# How a nanobody grips a tRNA-binding domain-containing protein, one substitution at a time

## The starting design and how it sits

The target is a tRNA-binding domain-containing protein, and the binder is a nanobody. Every structure and every binding label below was computed, not measured in an experiment. Residue numbers simply count along each chain shown, so they won't match standard antibody numbering.

Target sequence: MEHVNPEPATIDAFMSFDIRVGKITKAEKNEKAIKPAYKLYIDFGSDIGEKQSSAQICQNYTEEQLVGKQILAVVNFPPRRVAGFKSEVLVLAAVCGDQGTVLIQPERDVNLGTRML
Starting nanobody: QVQLVESGGGLVQAGGSLKVSCAASGRRVYYSAMAWFRQAPGKEREFVSGIELDGSTYYADSVKGRFTISRDNTKNTVSLQMDSLKPEDTAVYYCAATDYPGADIYFPEDYDYWGQGTQVTVSS

In silico complex, binder last:
Amino acid sequence: MEHVNPEPATIDAFMSFDIRVGKITKAEKNEKAIKPAYKLYIDFGSDIGEKQSSAQICQNYTEEQLVGKQILAVVNFPPRRVAGFKSEVLVLAAVCGDQGTVLIQPERDVNLGTRML
Amino acid sequence: QVQLVESGGGLVQAGGSLKVSCAASGRRVYYSAMAWFRQAPGKEREFVSGIELDGSTYYADSVKGRFTISRDNTKNTVSLQMDSLKPEDTAVYYCAATDYPGADIYFPEDYDYWGQGTQVTVSS
Repeated sequence: MEHVNPEPATIDAFMSFDIRVGKITKAEKNEKAIKPAYKLYIDFGSDIGEKQSSAQICQNYTEEQLVGKQILAVVNFPPRRVAGFKSEVLVLAAVCGDQGTVLIQPERDVNLGTRML
Repeated sequence: QVQLVESGGGLVQAGGSLKVSCAASGRRVYYSAMAWFRQAPGKEREFVSGIELDGSTYYADSVKGRFTISRDNTKNTVSLQMDSLKPEDTAVYYCAATDYPGADIYFPEDYDYWGQGTQVTVSS
């Protein structure tokens, strides 16, 4: 994989991302997507609530494996559509060529809505 | 502001070759995908080829084996080498880009930035 990082980041840029722990409550395939993707429904606790996201993680995960998993997501991007599905948050993942796309989780379960710093 | 500028279009005989290029200007941005779409008169815009940040390439069935997409992330450019051109390839070719991870590379609606297009005409 080729990476282009021509400029240093700033602490202000890092702090502008609101990254929270959520738990997947439902996953189903997006039948409109040509690249396989799940529609994920994620509980981020009482303050943030439920959000949905499109994630291209079908190579490594079944729907059953996803329900109940904690994940990390950026929650403060504007919503956008992905193959017709409204995606409200961006779920963080390691994109590994031969290993596919692998979710990033807290090392152990934490309260939903906990902010990552 | 991101601006995409295509170049390299023109008139070519059937069986010939042409290379179109697309340069992104403005602030340096890491695009998760860049792609070429084309639109012939009276037809819908269709996917031609795309390339993801990790180097994965994608082609419409109608161009596989004839077209080669390449990307230079240091210059923020994407190029499409078009060989064995056919009159059916005649269209305006549009460069598109998105910085959103997980966009569906085949869907024009999933791209945030578009060029103004370059005409490719293949004479029989």

CDR3 did most of the work in the starting pose. Y100 lay against R80, V82 and L90 of the target and hydrogen-bonded to S87, while P101 also touched L90. The backbones of G102 and A103 each hydrogen-bonded to target Q56. Further along, D104 used its side chain to hydrogen-bond to the backbone of target I34 and K35. I105 and Y106 rested on the same stretch, and F107 sat against I34 and A83. D110 bonded to R80 through its backbone and to the backbone of A83 through its side chain, and D112 formed a salt bridge with R80.

CDR2 added a salt bridge from E52 to target K35 and a hydrogen bond from Y58 to the same lysine. In CDR1, Y30 touched V4 and P6 near the start of the target chain.

Each variant below was built on the best design so far, which I'll call the parent.

## The K35 edge and the middle of CDR3

The first variant was Y58E/Y106D. Predicted affinity class for Y58E/Y106D: compromised. In the parent, Y58 hydrogen-bonded to target K35, and Y106 lay against I34 and K35. E58 only grazed I34 and formed no salt bridge with the lysine, despite its opposite charge. D106 kept I34 but lost K35. A likely reason is that two broad aromatic side chains gave way to smaller acids with less surface to offer. The two substitutions came together, so the blame can't be divided. The parent stayed as it was.

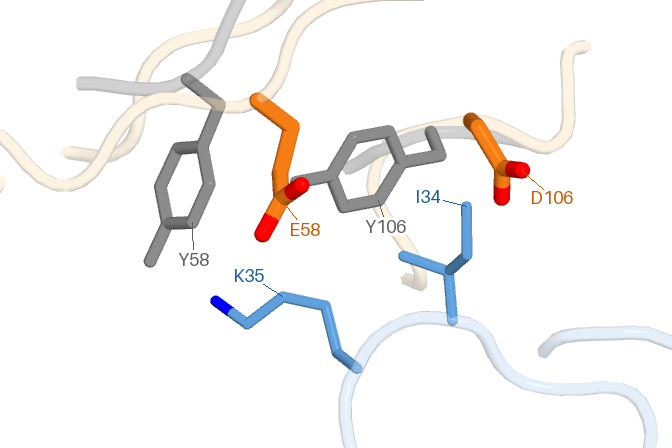
Close-up of Y58E and Y106D beside target residues I34 and K35, with the old side chains in gray, the new ones in orange and the target's residues in blue. Each close-up shows one of several predicted models, with close polar atoms joined by dashes; the description keeps to bonds found in a majority of the models.

Next came G102E/F107W, again on the starting design. The sequence containing G102E/F107W was predicted to bind the target more tightly. G102 had offered only its backbone bond to target Q56. E102 kept that bond, added a side-chain hydrogen bond to the Q56 backbone, and lay against A55 and Q56. W107 held on to I34 and A83, reached K32 and G84, and hydrogen-bonded to the K32 backbone. The gain probably reflects the extra contact from two larger side chains, though the pair doesn't show which mattered more. Both substitutions were carried forward, making this the new parent.

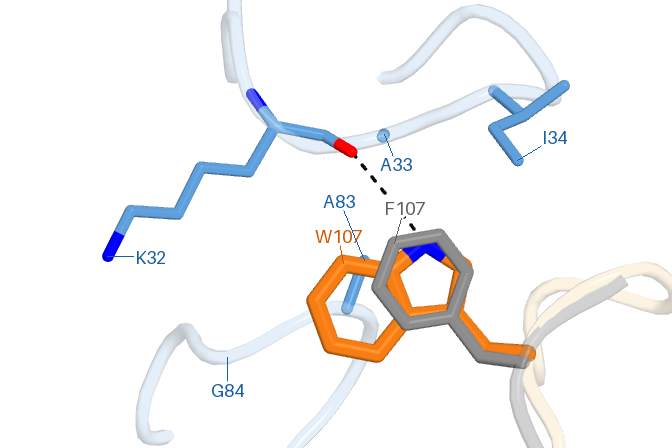
Close-up of F107W with target residues K32, A33, I34, A83 and G84.

D54E/Y58I followed, both in CDR2. Summary for D54E/Y58I: a neutral change, by prediction. D54 had only grazed target V95, and E54 made no lasting contact. I58 gave up the hydrogen bond to K35 and just brushed I34. Elsewhere, Y30 picked up H3 and D104 picked up A33 and I34, while Y100 lost V82 and W107 lost G84. These small gains and losses may have cancelled out, but the contacts don't settle it. The result does hint that the Y58 hydrogen bond isn't essential. The parent was kept.

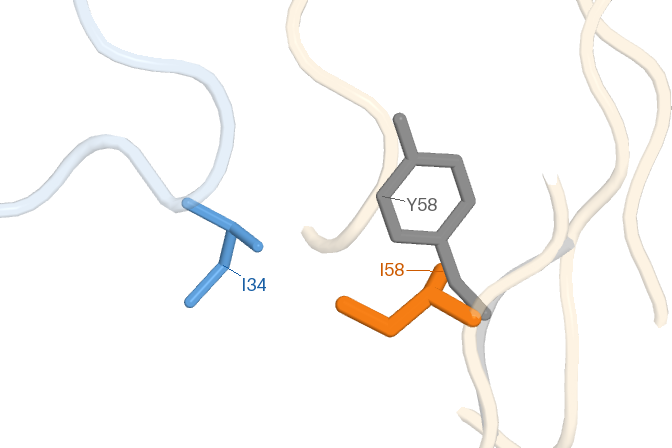
Close-up of Y58I near target residue I34, with the old binder laid onto the new pose.

## The R80, V82 and L90 face

Y100G/E102T changed two neighbours in CDR3. The model suggested that Y100G/E102T left affinity for the target far lower than before. In the parent, Y100 covered R80 and V82, and E102 held Q56 and touched A55. The variant had no pose reliable enough to read new contacts from. Glycine has no side chain with which to replace the tyrosine, which may be part of the problem, but T102 changed at the same time. Neither substitution was kept.

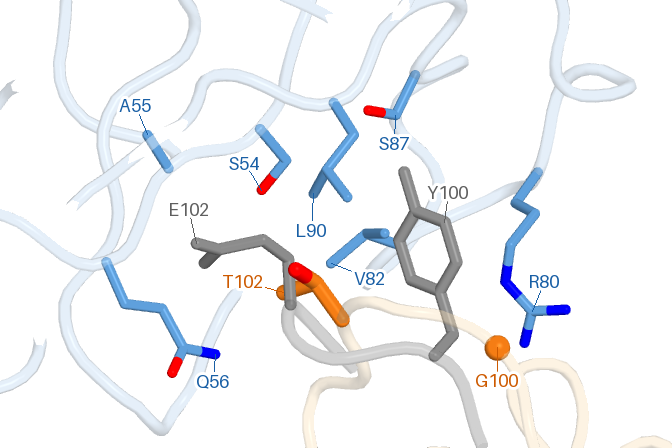
Close-up of Y100G and E102T with target residues S54, A55, Q56, R80, V82, S87 and L90.

L53W/Y100R put a large aromatic in CDR2 and a positive charge in CDR3. With L53W/Y100R, the binder was expected to bind less tightly. W53 gained contact with target M1 and V95, where L53 had only skimmed H3. R100 still touched R80 and hydrogen-bonded to the R81 backbone, but it lost V82. E102 also lost A55 and both of its hydrogen bonds to Q56. The plainest suspect is repulsion between R100 and target R80, which carry the same charge. The new contacts at W53 didn't make up the difference, and the parent stood.

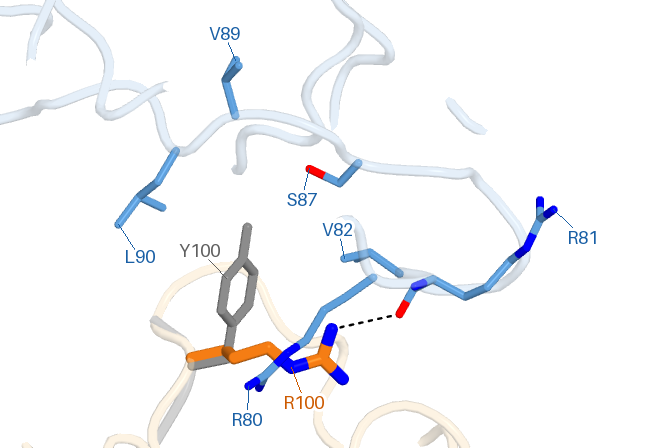
Close-up of Y100R with target residues R80, R81, V82, S87, V89 and L90.

Y58R/P101I came next. After Y58R/P101I, the predicted affinity for the target was much lower. R58 replaced the hydrogen bond to K35 with a like charge close to that lysine, which probably counted against it. I101 only skimmed Q56 and L90, whereas P101 had rested firmly on L90. Two new hydrogen bonds, from Y100 to S87 and from E109 to the backbone of G84, didn't rescue the variant. The parent carried on unchanged.

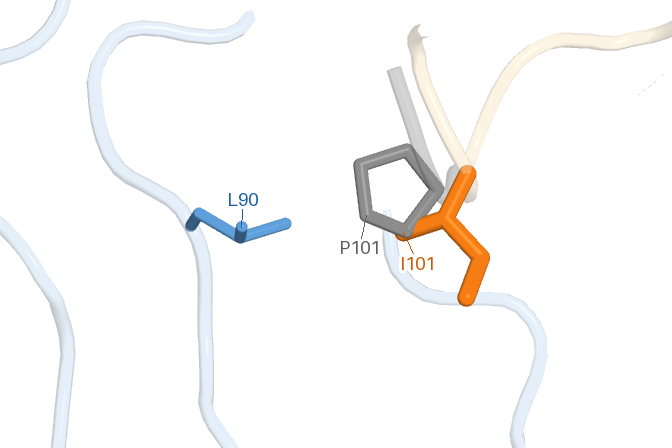
Close-up of P101I beside target residue L90.

## The polar anchors of CDR3

Y100L/D110L replaced two polar residues with leucine. Predicted affinity class for Y100L/D110L: badly compromised. D110 had bonded to R80 through its backbone and to the backbone of A83 through its side chain, while also touching V82. The modelled pose of the variant was too uncertain to interpret. Leucine's side chain can't form hydrogen bonds, so the bond to A83 could not have survived in the same form. Y100L may have contributed just as much. Both were dropped.

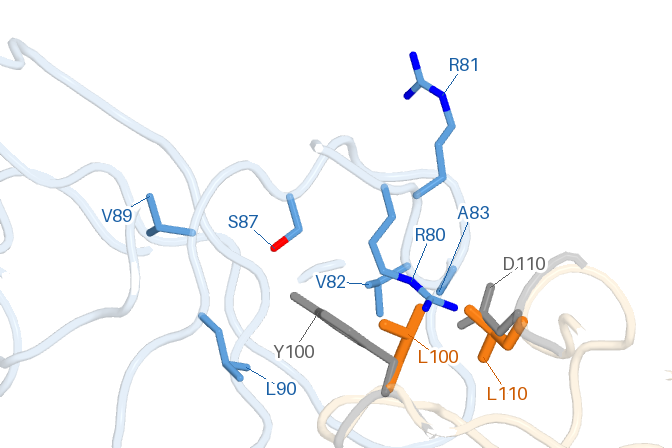
Close-up of Y100L and D110L, laid onto the earlier design's pose, with target residues R80, R81, V82, A83, S87, V89 and L90.

V29T/D110V revisited position 110 with a different partner. The sequence containing V29T/D110V was predicted to bind the target much more loosely. V29, in CDR1, had no lasting contact with the target, so D110V is the likelier culprit, though not a proven one. Valine, like leucine, has no side-chain group that could replace the hydrogen bond to the A83 backbone. Again, no dependable pose showed what took its place. The parent remained.

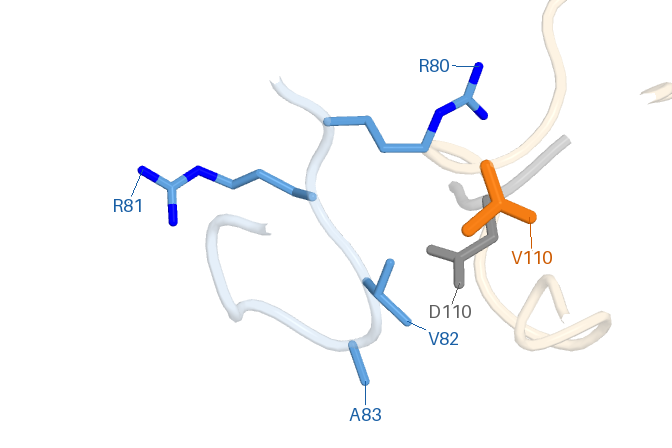
Close-up of D110V with target residues R80, R81, V82 and A83.

Y100F/D104A was next. Summary for Y100F/D104A: a severe setback, by prediction. D104 had hydrogen-bonded to the backbone of target I34 and K35 and touched K35 and A83. Alanine has neither the charge nor the hydrogen-bonding group to do that, a reasonable explanation for at least part of the drop. Y100F was the milder change, removing only a hydroxyl. The pose was too unsure to show more, and the parent was kept.

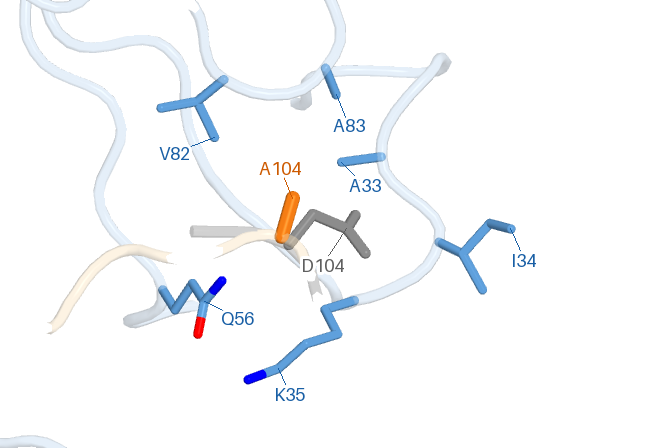
Close-up of D104A with target residues A33, I34, K35, Q56, V82 and A83.

Y100F then appeared beside a different partner, in Y100F/E102V. The model suggested that Y100F/E102V left affinity for the target lower than before, though not drastically so. F100 stayed on R80 and swapped V82 for L90. V102 touched Q56 and V82 but lost A55 and both hydrogen bonds to Q56. Swapping a charged, hydrogen-bonding side chain for a small greasy one probably cost something here. The part played by F100 is unclear. Neither substitution went forward.

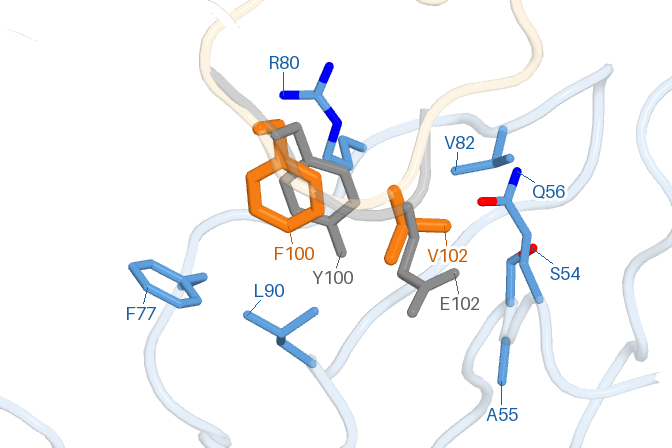
Close-up of Y100F and E102V with target residues S54, A55, Q56, F77, R80, V82 and L90.

Y58G/D104Y paired a CDR2 change with one at the I34 and K35 anchor. With Y58G/D104Y, the binder was expected to bind far less tightly. The parent's Y58 bond to K35 and D104 bonds to the I34 and K35 backbone were both at stake, and no trustworthy pose emerged. Tyrosine is bulkier than aspartate and lacks its negative charge, so it may simply not suit that spot. G58 could also have hurt. The parent was unchanged.

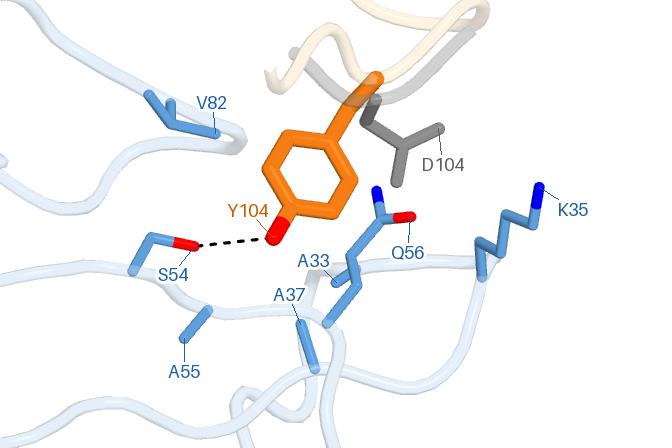
Close-up of D104Y with target residues A33, K35, A37, S54, A55, Q56 and V82.

## The I34 and A83 patch, and Q56 again

L53Y/W107L changed CDR2 and the tryptophan carried since G102E/F107W. After L53Y/W107L, the predicted affinity for the target was higher. Y53 made no lasting contact, where L53 had only grazed H3. L107 kept I34 and A83 but gave up K32, G84 and the hydrogen bond to the K32 backbone, and D104 lost A83. On paper the interface shrank, so the contacts don't explain the gain. One possibility is that a compact, greasy leucine is enough for I34 and A83. Both substitutions were carried forward, and the parent now had Y53, E102 and L107.

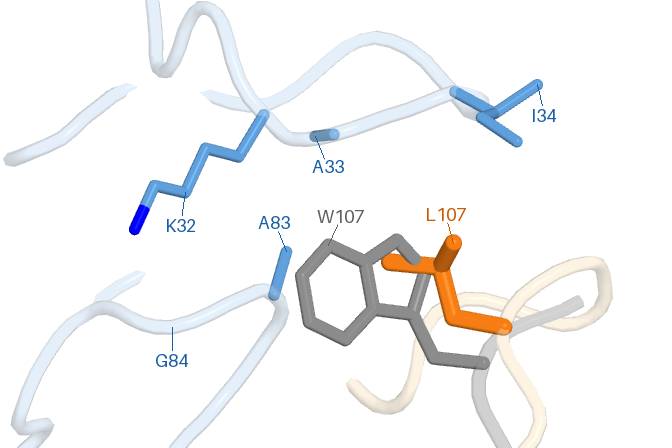
Close-up of W107L with target residues K32, A33, I34, A83 and G84.

Y100G/Y106D was built on this new parent. Predicted affinity class for Y100G/Y106D: heavily compromised. Y100 had been resting on R80 and V82, and Y106 on I34 and K35. The variant's pose was too uncertain to trace either position. Losing two aromatic surfaces at once is a plausible cause, but the pair can't be separated. The parent held.

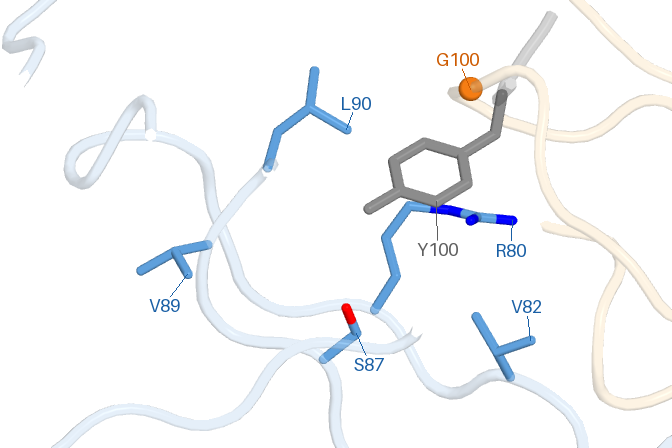
Close-up of Y100G with target residues R80, V82, S87, V89 and L90.

E102L/D104Y removed two negative charges. The sequence containing E102L/D104Y was predicted to bind the target much more loosely. E102 had been bonded to Q56, and D104 to the backbone of I34 and K35. Neither leucine nor tyrosine carries the lost charge, and this may have mattered, although the unreliable pose shows no replacement contacts. Both were discarded.

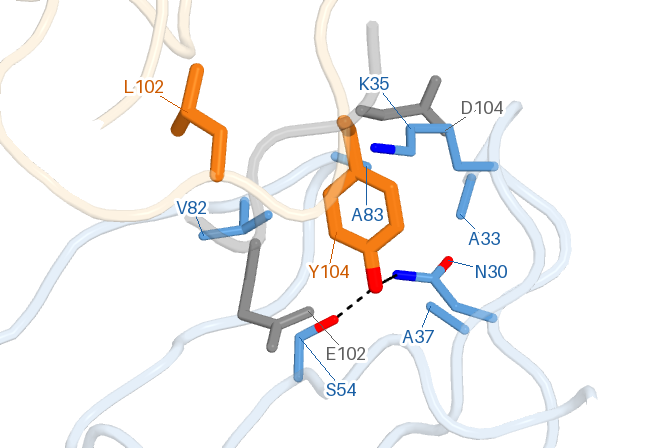
Close-up of E102L and D104Y with target residues N30, A33, K35, A37, S54, V82 and A83.

E102D/L107I made two conservative swaps. Summary for E102D/L107I: a setback, by prediction. D102 gained a salt bridge with target R80 and touched L90, but lost A55 and both hydrogen bonds to Q56. I107 kept the same neighbours as L107, I34 and A83. Y100 lost V82, and N73 gained a hydrogen bond to the backbone of E2. Aspartate is shorter than glutamate, which may be why the Q56 contacts went. The contacts give no clear charge against I107, but it can't be cleared either. The parent stood.

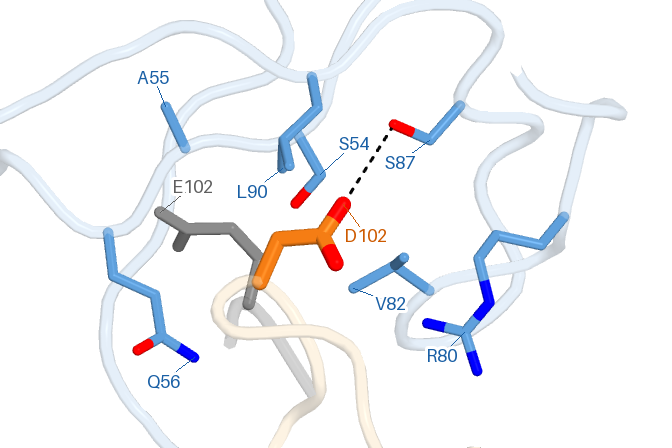
Close-up of E102D with target residues S54, A55, Q56, R80, V82, S87 and L90.

## The best design

The best design overall was the parent from L53Y/W107L. It differs from the start by L53Y, G102E and F107L, and is predicted to bind more tightly than the start, with moderate confidence in its modelled interface.

Final nanobody: QVQLVESGGGLVQAGGSLKVSCAASGRRVYYSAMAWFRQAPGKEREFVSGIEYDGSTYYADSVKGRFTISRDNTKNTVSLQMDSLKPEDTAVYYCAATDYPEADIYLPEDYDYWGQGTQVTVSS

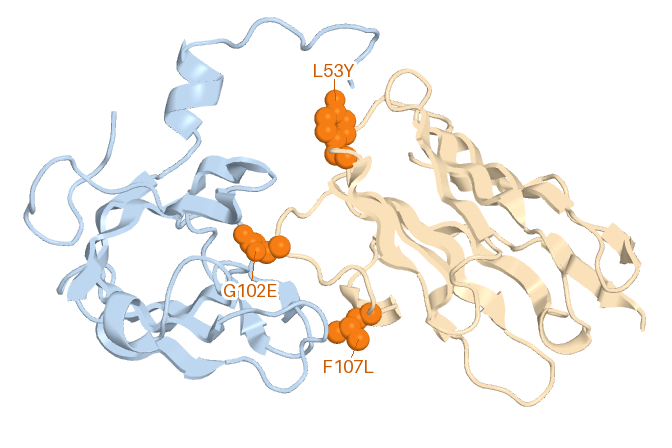
The whole final complex, with the target in pale blue, the binder in pale orange and the side chains that differ from the start as orange spheres.

## What this target wants from a binder

The predictions favor a CDR3 that combines aromatic, acidic and compact greasy side chains, each in its own place. Most substitutions were tested in pairs, so these are leanings and not rules.

Against target R80 and V82, keep Y100. Glycine, leucine, arginine and phenylalanine all appeared in weaker variants, always with a partner. Arginine has the clearest drawback, since it brings a like charge to R80.

At Q56, a glutamate at 102 is favored. It arrived in an improved pair, and threonine, valine, leucine and aspartate all came with losses. Aspartate's salt bridge to R80 didn't make up for the lost Q56 contacts.

For the exposed backbone of I34 and K35, keep the acid at D104. Alanine and tyrosine there both came with large predicted losses. The same goes for D110, which reaches the A83 backbone: leucine and valine both fared much worse.

Against I34 and A83, position 107 wants a greasy side chain. Leucine is the current choice, and a larger aromatic isn't clearly needed. Y106 is best left aromatic, as aspartate was part of two weaker variants.

Near K35, avoid adding positive charge. Position 58 has some freedom, since isoleucine was tolerated alongside D54E, but arginine, glutamate and glycine all appeared in losing pairs. P101 is also worth keeping against L90. E52 and D112, which form salt bridges with K35 and R80, were never varied, so their importance is inferred only from the modelled contacts.